# Mutations in a minibinder against a carbohydrate-binding module

The target was a carbohydrate-binding module family 20 domain-containing protein from unclassified Nocardiopsis.

Target sequence: MTWGSSDDGGSTCTTVATEFNVQAETHYGQEVYVVGSIPELGSWDPASGLRLSTNETSYPWWGGSTGLPVGTEFEYKYVKIDGSGNVVWQEGDNRVATAEDSGGDCTQAFTDHWS

Starting minibinder sequence: MSKEELKEYIRDVIAELIENGEEEEAIRVADEFIEENKDDPDIKDFVHGVMHRELDEYRERRRRS

Co-folded model of the target and the binder:
Amino acid sequence: MTWGSSDDGGSTCTTVATEFNVQAETHYGQEVYVVGSIPELGSWDPASGLRLSTNETSYPWWGGSTGLPVGTEFEYKYVKIDGSGNVVWQEGDNRVATAEDSGGDCTQAFTDHWS
Amino acid sequence: MSKEELKEYIRDVIAELIENGEEEEAIRVADEFIEENKDDPDIKDFVHGVMHRELDEYRERRRRS
Repeated sequence: MTWGSSDDGGSTCTTVATEFNVQAETHYGQEVYVVGSIPELGSWDPASGLRLSTNETSYPWWGGSTGLPVGTEFEYKYVKIDGSGNVVWQEGDNRVATAEDSGGDCTQAFTDHWS
Repeated sequence: MSKEELKEYIRDVIAELIENGEEEEAIRVADEFIEENKDDPDIKDFVHGVMHRELDEYRERRRRS
């Protein structure tokens, strides 16, 4: 019988650089944010969410990243927020995830769709 | 004009308008350009991407000032 050894040498991460990528079509002036259950995602307050960005090479993909504590289970959703502060929440259930070093270099990435 | 030249043209026009605070004019120009090129979905996405980047940069400057 063989089982995997502990990966203690590769477990020096206390945080993982977690990248959020979402495909979302937006009106001019809207920006996309990630809002979630943990402080790094604004503790469900859209005004404190993780701001994503896009450009002429990636639209309609919006992307951004933040450091999350390894091993933390969290929930999140995407929102669109315009210059007047109007918030549109993505419909559906909250997404559930765990912060983990899935990239092998203290990184993690999610690929999501607004619709 | 080639597709790449069209993209460069509209990017430069939108950038100048946004940098000068002419957001409403930039929107009008962007929408007109998309309509003129409606057979090419690449143009629509490119123009939206330019608009979002330029508006984001403009907001960042105002937030800091």

All structures and binding effects described here, however plausible, were computed rather than measured.

## Glutamate in place of Arg53

The first candidate put glutamate in place of Arg53 on helix 3, and predicted affinity was about the same as for the starting design, which remained the template for further mutations. Arginine had lain against target Asn55 and formed a salt bridge with target Glu56. Glutamate kept the first contact but brought a like charge near Glu56. Binder Arg11 gained a salt bridge to that residue, which may have compensated.

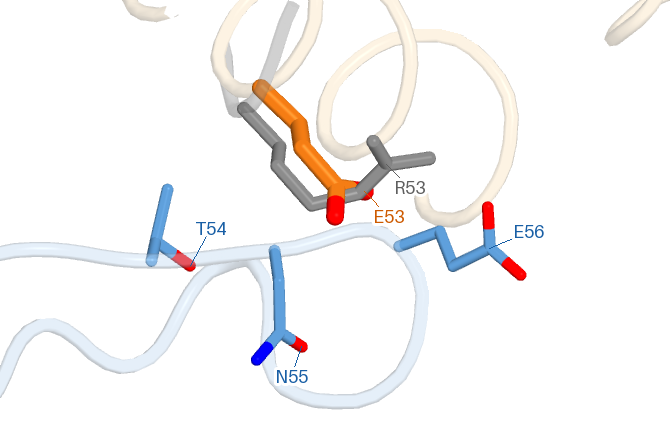
Glutamate (orange) in place of binder Arg53 (gray), with target Thr54, Asn55 and Glu56 (blue). Throughout, dashed lines are the polar contacts of just the one model drawn; the text counts only contacts that most of the models share.

## Aspartate in place of His48

With aspartate in place of His48, predicted affinity was far lower. The histidine, on helix 3, had rested against target Tyr28 and Tyr59, whereas the mutant could not be placed reliably on the target. A short, charged side chain was probably a poor partner for two aromatic rings.

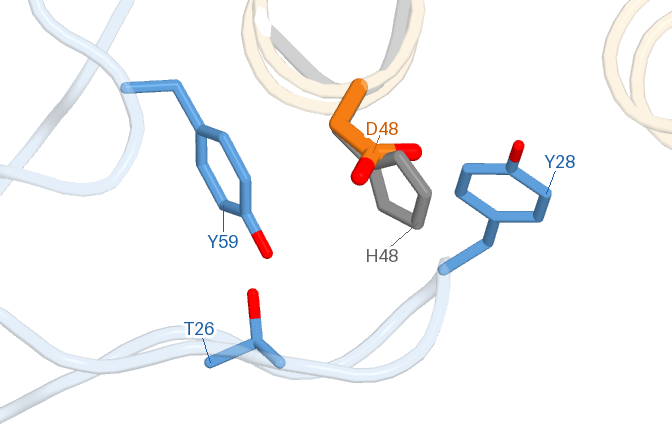
Aspartate in place of His48, overlaid on the template's pose, with target Thr26, Tyr28 and Tyr59.

## Leucine in place of Ile27

Leucine in place of Ile27, on helix 2, gave much lower predicted affinity. Both isomers lay against target Tyr28, so the contacts did not explain the loss.

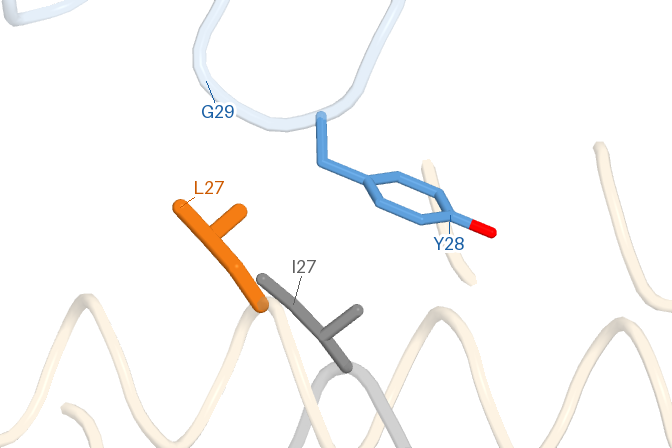
Leucine in place of Ile27, with target Tyr28 and Gly29.

## Methionine in place of Phe46

Predicted affinity was far lower with methionine in place of Phe46. This helix 3 position touched target Glu56 before and after the mutation, leaving the cause unclear. The rigid ring may have supported the local structure better than a flexible chain.

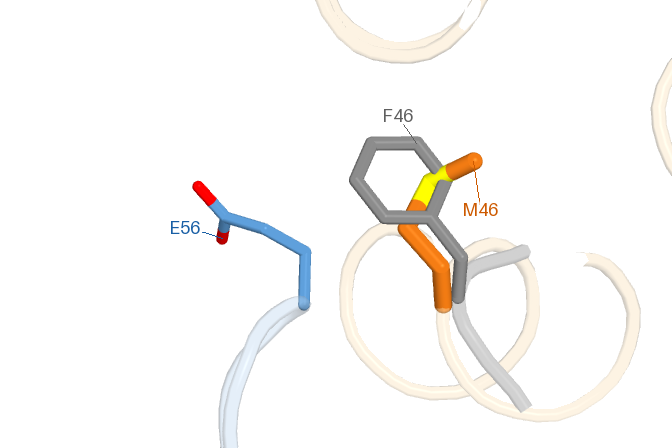
Methionine in place of Phe46, with target Glu56.

## Methionine in place of Asp45

The candidate with methionine in place of Asp45, on helix 3, had lower predicted affinity. Aspartate had touched target Tyr59 while sitting near the like charge of target Glu25. Methionine removed that charge and reached both Tyr59 and Pro60 of the target. These apparently favorable changes did not account for the result.

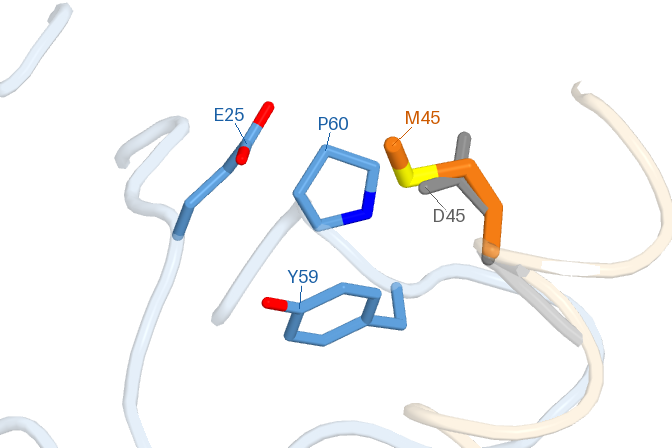
Methionine in place of Asp45, with target Glu25, Tyr59 and Pro60.

## Tyrosine in place of Arg53

Tyrosine in place of Arg53 lowered predicted affinity. The ring kept contact with target Asn55 but not Glu56, and binder Arg59 lost its salt bridge to target Glu31. Glutamate had been tolerated here, so the difference may have lain in that second loss, or in the absence of a compensating bridge from binder Arg11.

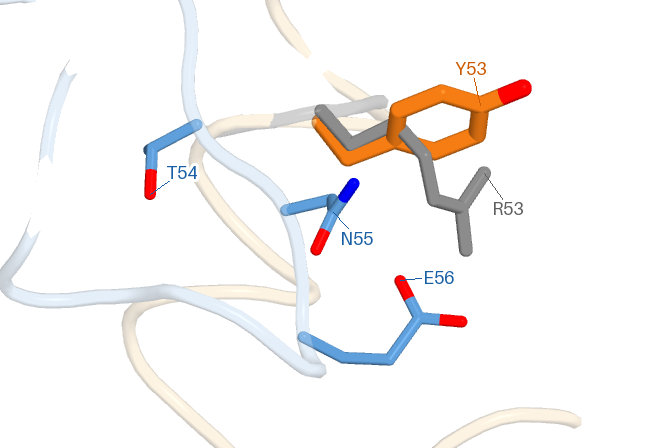
Tyrosine in place of Arg53, with target Thr54, Asn55 and Glu56.

## Histidine in place of Gly49

With histidine in place of Gly49, predicted affinity was much lower. The glycine, on helix 3, had only grazed target Asn55, Glu56 and Tyr59, and the mutant had no dependable binding pose. The lack of a side chain probably let the helix approach this surface closely.

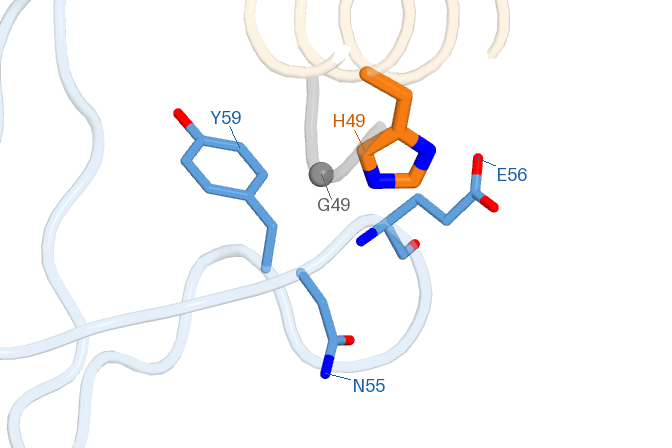
Histidine in place of Gly49, with target Asn55, Glu56 and Tyr59.

## Glutamine in place of Lys44 and aspartate in place of Leu55

Two helix 3 mutations, glutamine in place of Lys44 and aspartate in place of Leu55, together gave far lower predicted affinity. Lysine had made only marginal contact with target Glu25, as had leucine with target Gly29, and the mutant's placement was uncertain. Added negative charge may have suited this acidic target poorly, but neither mutation was tested alone.

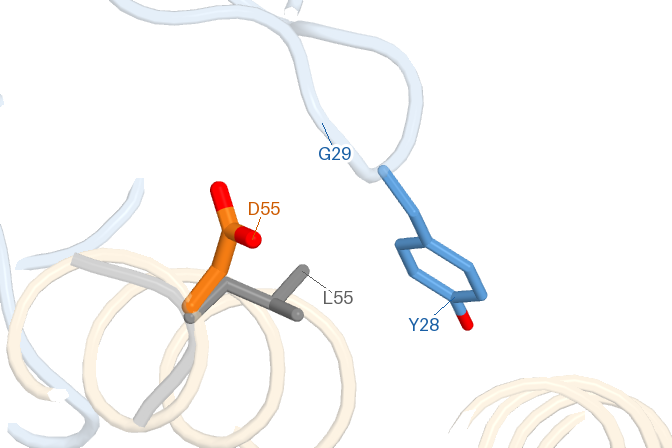
Aspartate in place of Leu55, with target Tyr28 and Gly29.

## Glutamate in place of Arg53 and leucine in place of Arg59

Predicted affinity was much lower when glutamate in place of Arg53 was combined with leucine in place of Arg59. Binder Arg59, on helix 3, had formed a hydrogen bond to the backbone of target Gly29 and a salt bridge with target Glu31; leucine made no lasting contact. Binder Glu53 touched target Asn55 and hydrogen-bonded to the backbone of target Glu56, despite their like charges. Because that glutamate had been tolerated alone, losing Arg59 was the likelier cause.

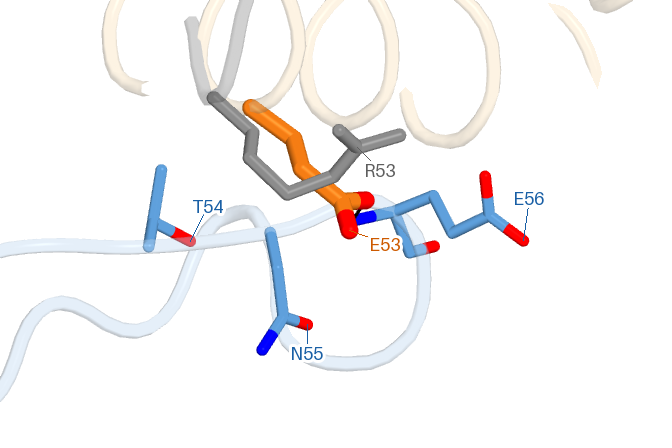
Glutamate in place of Arg53, with target Thr54, Asn55 and Glu56.

## Tryptophan in place of Phe46, lysine in place of Arg53 and leucine in place of Glu60

A candidate with tryptophan in place of Phe46, lysine in place of Arg53 and leucine in place of Glu60 had far lower predicted affinity. Tryptophan still touched target Glu56, and lysine preserved the salt bridge to it. Leucine, further along helix 3, gave up the salt bridge to target Arg51. That loss may have contributed, but the three effects could not be separated.

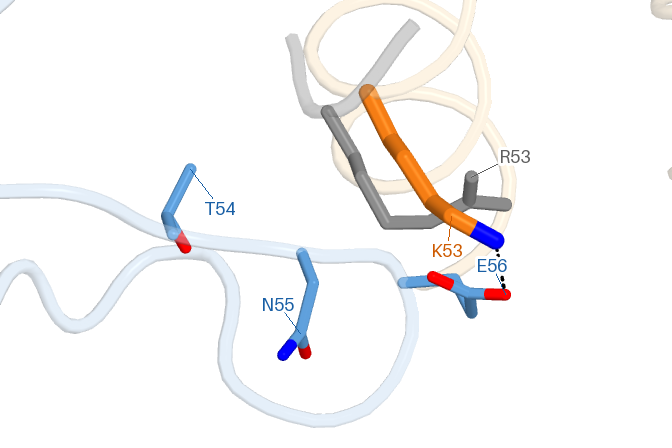
Lysine in place of Arg53, with target Thr54, Asn55 and Glu56.

## Leucine in place of Gly49

Leucine in place of Gly49 made predicted affinity far lower. Where glycine had skimmed target Asn55, Glu56 and Tyr59, leucine left the complex poorly defined. A polar ring and an aliphatic chain had now behaved alike, suggesting a shortage of space.

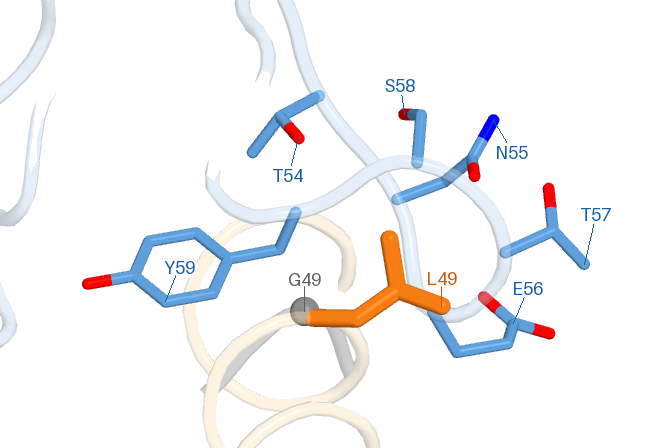
Leucine in place of Gly49, overlaid on the template's pose, with target Thr54 through Tyr59.

## Glutamate in place of both Lys44 and Asp45

With glutamate in place of both Lys44 and Asp45, predicted affinity was much lower. Binder position 44 lost its faint contact with target Glu25, and position 45, formerly set against target Tyr59, only brushed it and target Pro60. Binder Asp31 also lost its hydrogen bond to target Tyr28. Extra negative charge near Glu25 may have disturbed the fit.

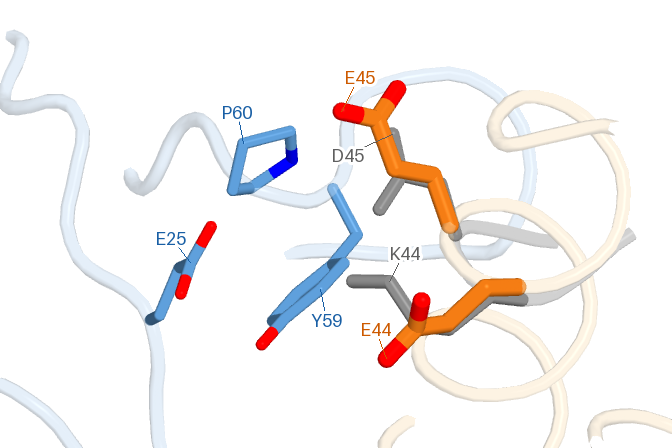
Glutamate in place of Lys44 and Asp45, with target Glu25, Tyr59 and Pro60.

## Asparagine in place of Asp45 and tyrosine in place of His48

Asparagine in place of Asp45 and tyrosine in place of His48 gave higher predicted affinity, and this candidate became the template. Asparagine kept the contact with target Tyr59 without a like charge near target Glu25. Tyrosine lay against target Tyr28 and Tyr59, as histidine had. Binder His52 also gained packing against target Thr26 and a hydrogen bond to the backbone of target His27. Reduced repulsion, better aromatic packing or both could have been responsible.

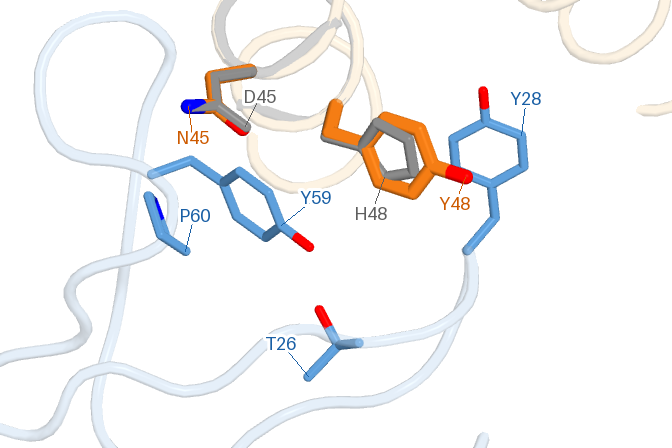
Tyrosine in place of His48 and asparagine in place of Asp45, with target Thr26, Tyr28, Tyr59 and Pro60.

## Glutamine in place of Asp56

Predicted affinity was higher with glutamine in place of Asp56, and this helix 3 mutation joined the template. Aspartate had formed a salt bridge with target Arg51 but sat close to the like charge of target Glu31. Glutamine hydrogen-bonded to Glu31 and the backbone of target Leu52, and rested against target Glu31, Ser53 and Trp62. Binder Asp31 also gained packing against target Tyr28. The longer, neutral amide apparently repaid the lost bridge by turning a repulsion into a hydrogen bond.

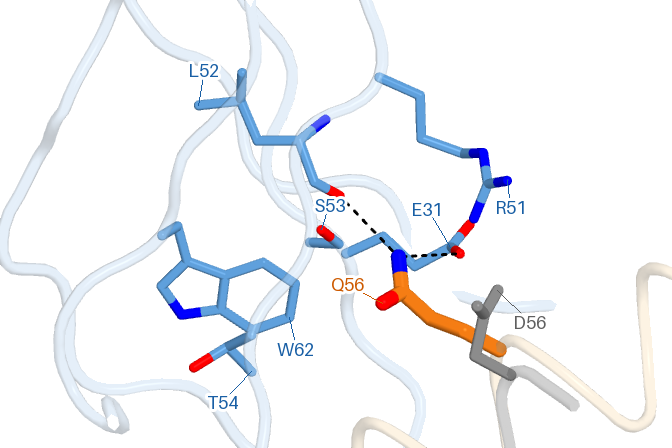
Glutamine in place of Asp56, with target Glu31, Arg51, Leu52, Ser53 and Trp62.

## Arginine in place of Leu6, glutamate in place of Ile27 and serine in place of His52

The candidate with arginine in place of Leu6, glutamate in place of Ile27 and serine in place of His52 had higher predicted affinity and became the template. Binder position 6, on helix 1, had no persistent target contact in either form, and position 27 stayed against target Tyr28. Histidine had hydrogen-bonded to target Thr26 and the Gln30 backbone while touching target Thr26, Tyr28, Thr54, Tyr59 and Trp62; serine kept only Trp62. Target Tyr28 gained contact with binder Ala30 and lost it with binder Leu55. These changes did not readily explain the gain, and no single mutation could be credited.

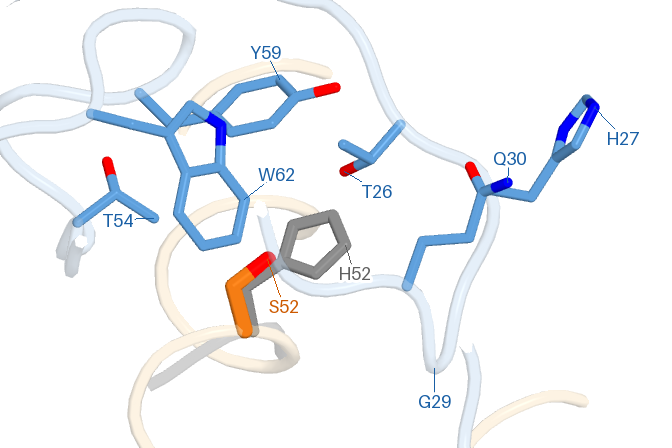
Serine in place of His52, with target residues including Thr26, Gln30, Thr54, Tyr59 and Trp62.

## Histidine in place of Arg11, proline in place of Phe46 and asparagine in place of Tyr48

Histidine in place of Arg11, proline in place of Phe46 and asparagine in place of Tyr48 together made predicted affinity far lower. In the template, Arg11 on helix 1 formed a salt bridge with target Glu56, Phe46 touched the same residue, and Tyr48 met target Tyr28 and Tyr59. No reliable pose emerged for the mutant. Proline may have distorted helix 3, though losing the charge or the rings could also have mattered.

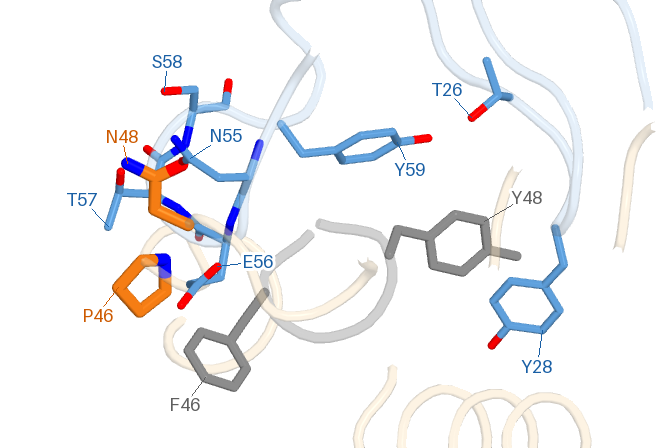
Asparagine in place of Tyr48 and proline in place of Phe46, overlaid on the template's pose, with target residues including Tyr28, Glu56 and Tyr59.

## Tryptophan in place of Tyr48

With tryptophan in place of Tyr48, predicted affinity was lower. Tryptophan retained the contacts with target Tyr28 and Tyr59 and added a hydrogen bond to the backbone of target Thr26. Binder Glu23 and Leu55 gained contacts with target Tyr28 and Gly29, respectively. However, binder Ala30 and Asp31 lost their hold on Tyr28, including the hydrogen bond, suggesting that the larger ring shifted how helix 2 met the target.

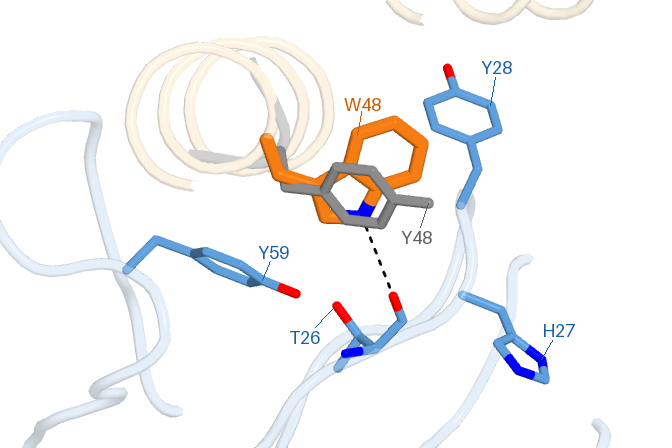
Tryptophan in place of Tyr48, with target Thr26, His27, Tyr28 and Tyr59.

## Phenylalanine in place of Arg11 and valine in place of Ala30

Predicted affinity was much lower with phenylalanine in place of Arg11 and valine in place of Ala30. Arginine had paired with target Glu56, and alanine, on helix 2, had touched target Tyr28. The mutant's position on the target was unresolved. Loss of the salt bridge and crowding by the branched valine were both possible causes.

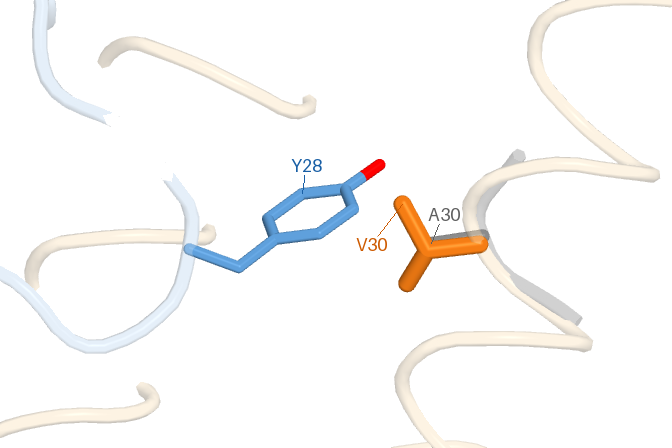
Valine in place of Ala30, overlaid on the template's pose, with target Tyr28.

## Leucine in place of Met51

Leucine in place of Met51, on helix 3, gave far lower predicted affinity. Methionine had lain against target Tyr28, whereas the mutant could not be positioned with confidence. An unbranched, flexible side chain may have fitted that ring in a way leucine could not.

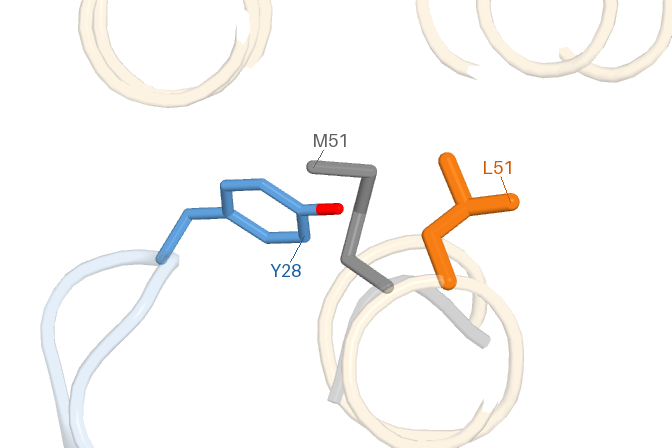
Leucine in place of Met51, with target Tyr28.

## The resulting design and the target's preferences

The best design carried Arg6, Glu27, Asn45, Tyr48, Ser52 and Gln56. Its predicted affinity was far higher than that of the starting design, and its interface was modelled with confidence.

Final sequence: MSKEERKEYIRDVIAELIENGEEEEAERVADEFIEENKDDPDIKNFVYGVMSRELQEYRERRRRS

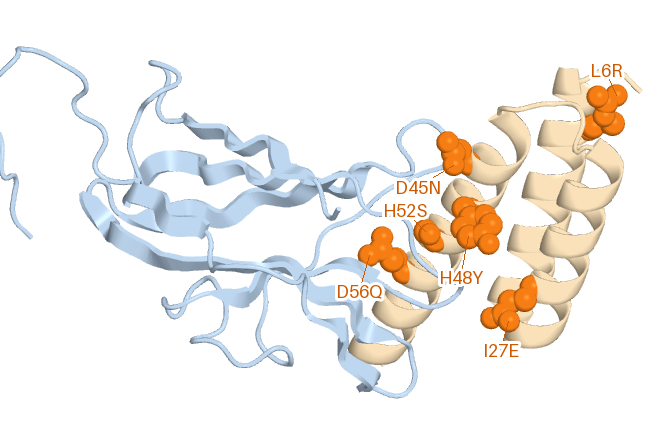
The final complex, with the target in pale blue, the binder in pale orange and the side chains that differ from the start as orange spheres.

The predictions favored a binder that surrounded target Tyr28 with Glu27, a small Ala30, a hydrogen-bonding Asp31 and a flexible Met51. Binder position 48 suited a ring against target Tyr28 and Tyr59, with tyrosine preferred to tryptophan. Along helix 3, the favored design kept Phe46 and Val50 against target Glu56, glycine at position 49, and a small serine at position 52 beside target Trp62.

Near the target's acidic residues, the predictions generally favored amides or positive charge. Binder Gln56 and Arg59 engaged target Glu31, binder Arg11 and Arg53 paired with target Glu56, and binder Asn45 touched target Tyr59 without repelling Glu25. Gln56 was the only gain shown by a single mutation, and position 53 also tolerated glutamate. Binder Glu60 supplied the counter-charge to target Arg51.

The predictions disfavored bulk at binder position 49, aspartate at 48, methionine at 45, tyrosine at 53, and combinations that removed Arg59 or made positions 44 and 45 both acidic. Even mild hydrophobic exchanges at positions 27, 46 and 51 gave far lower predicted affinity.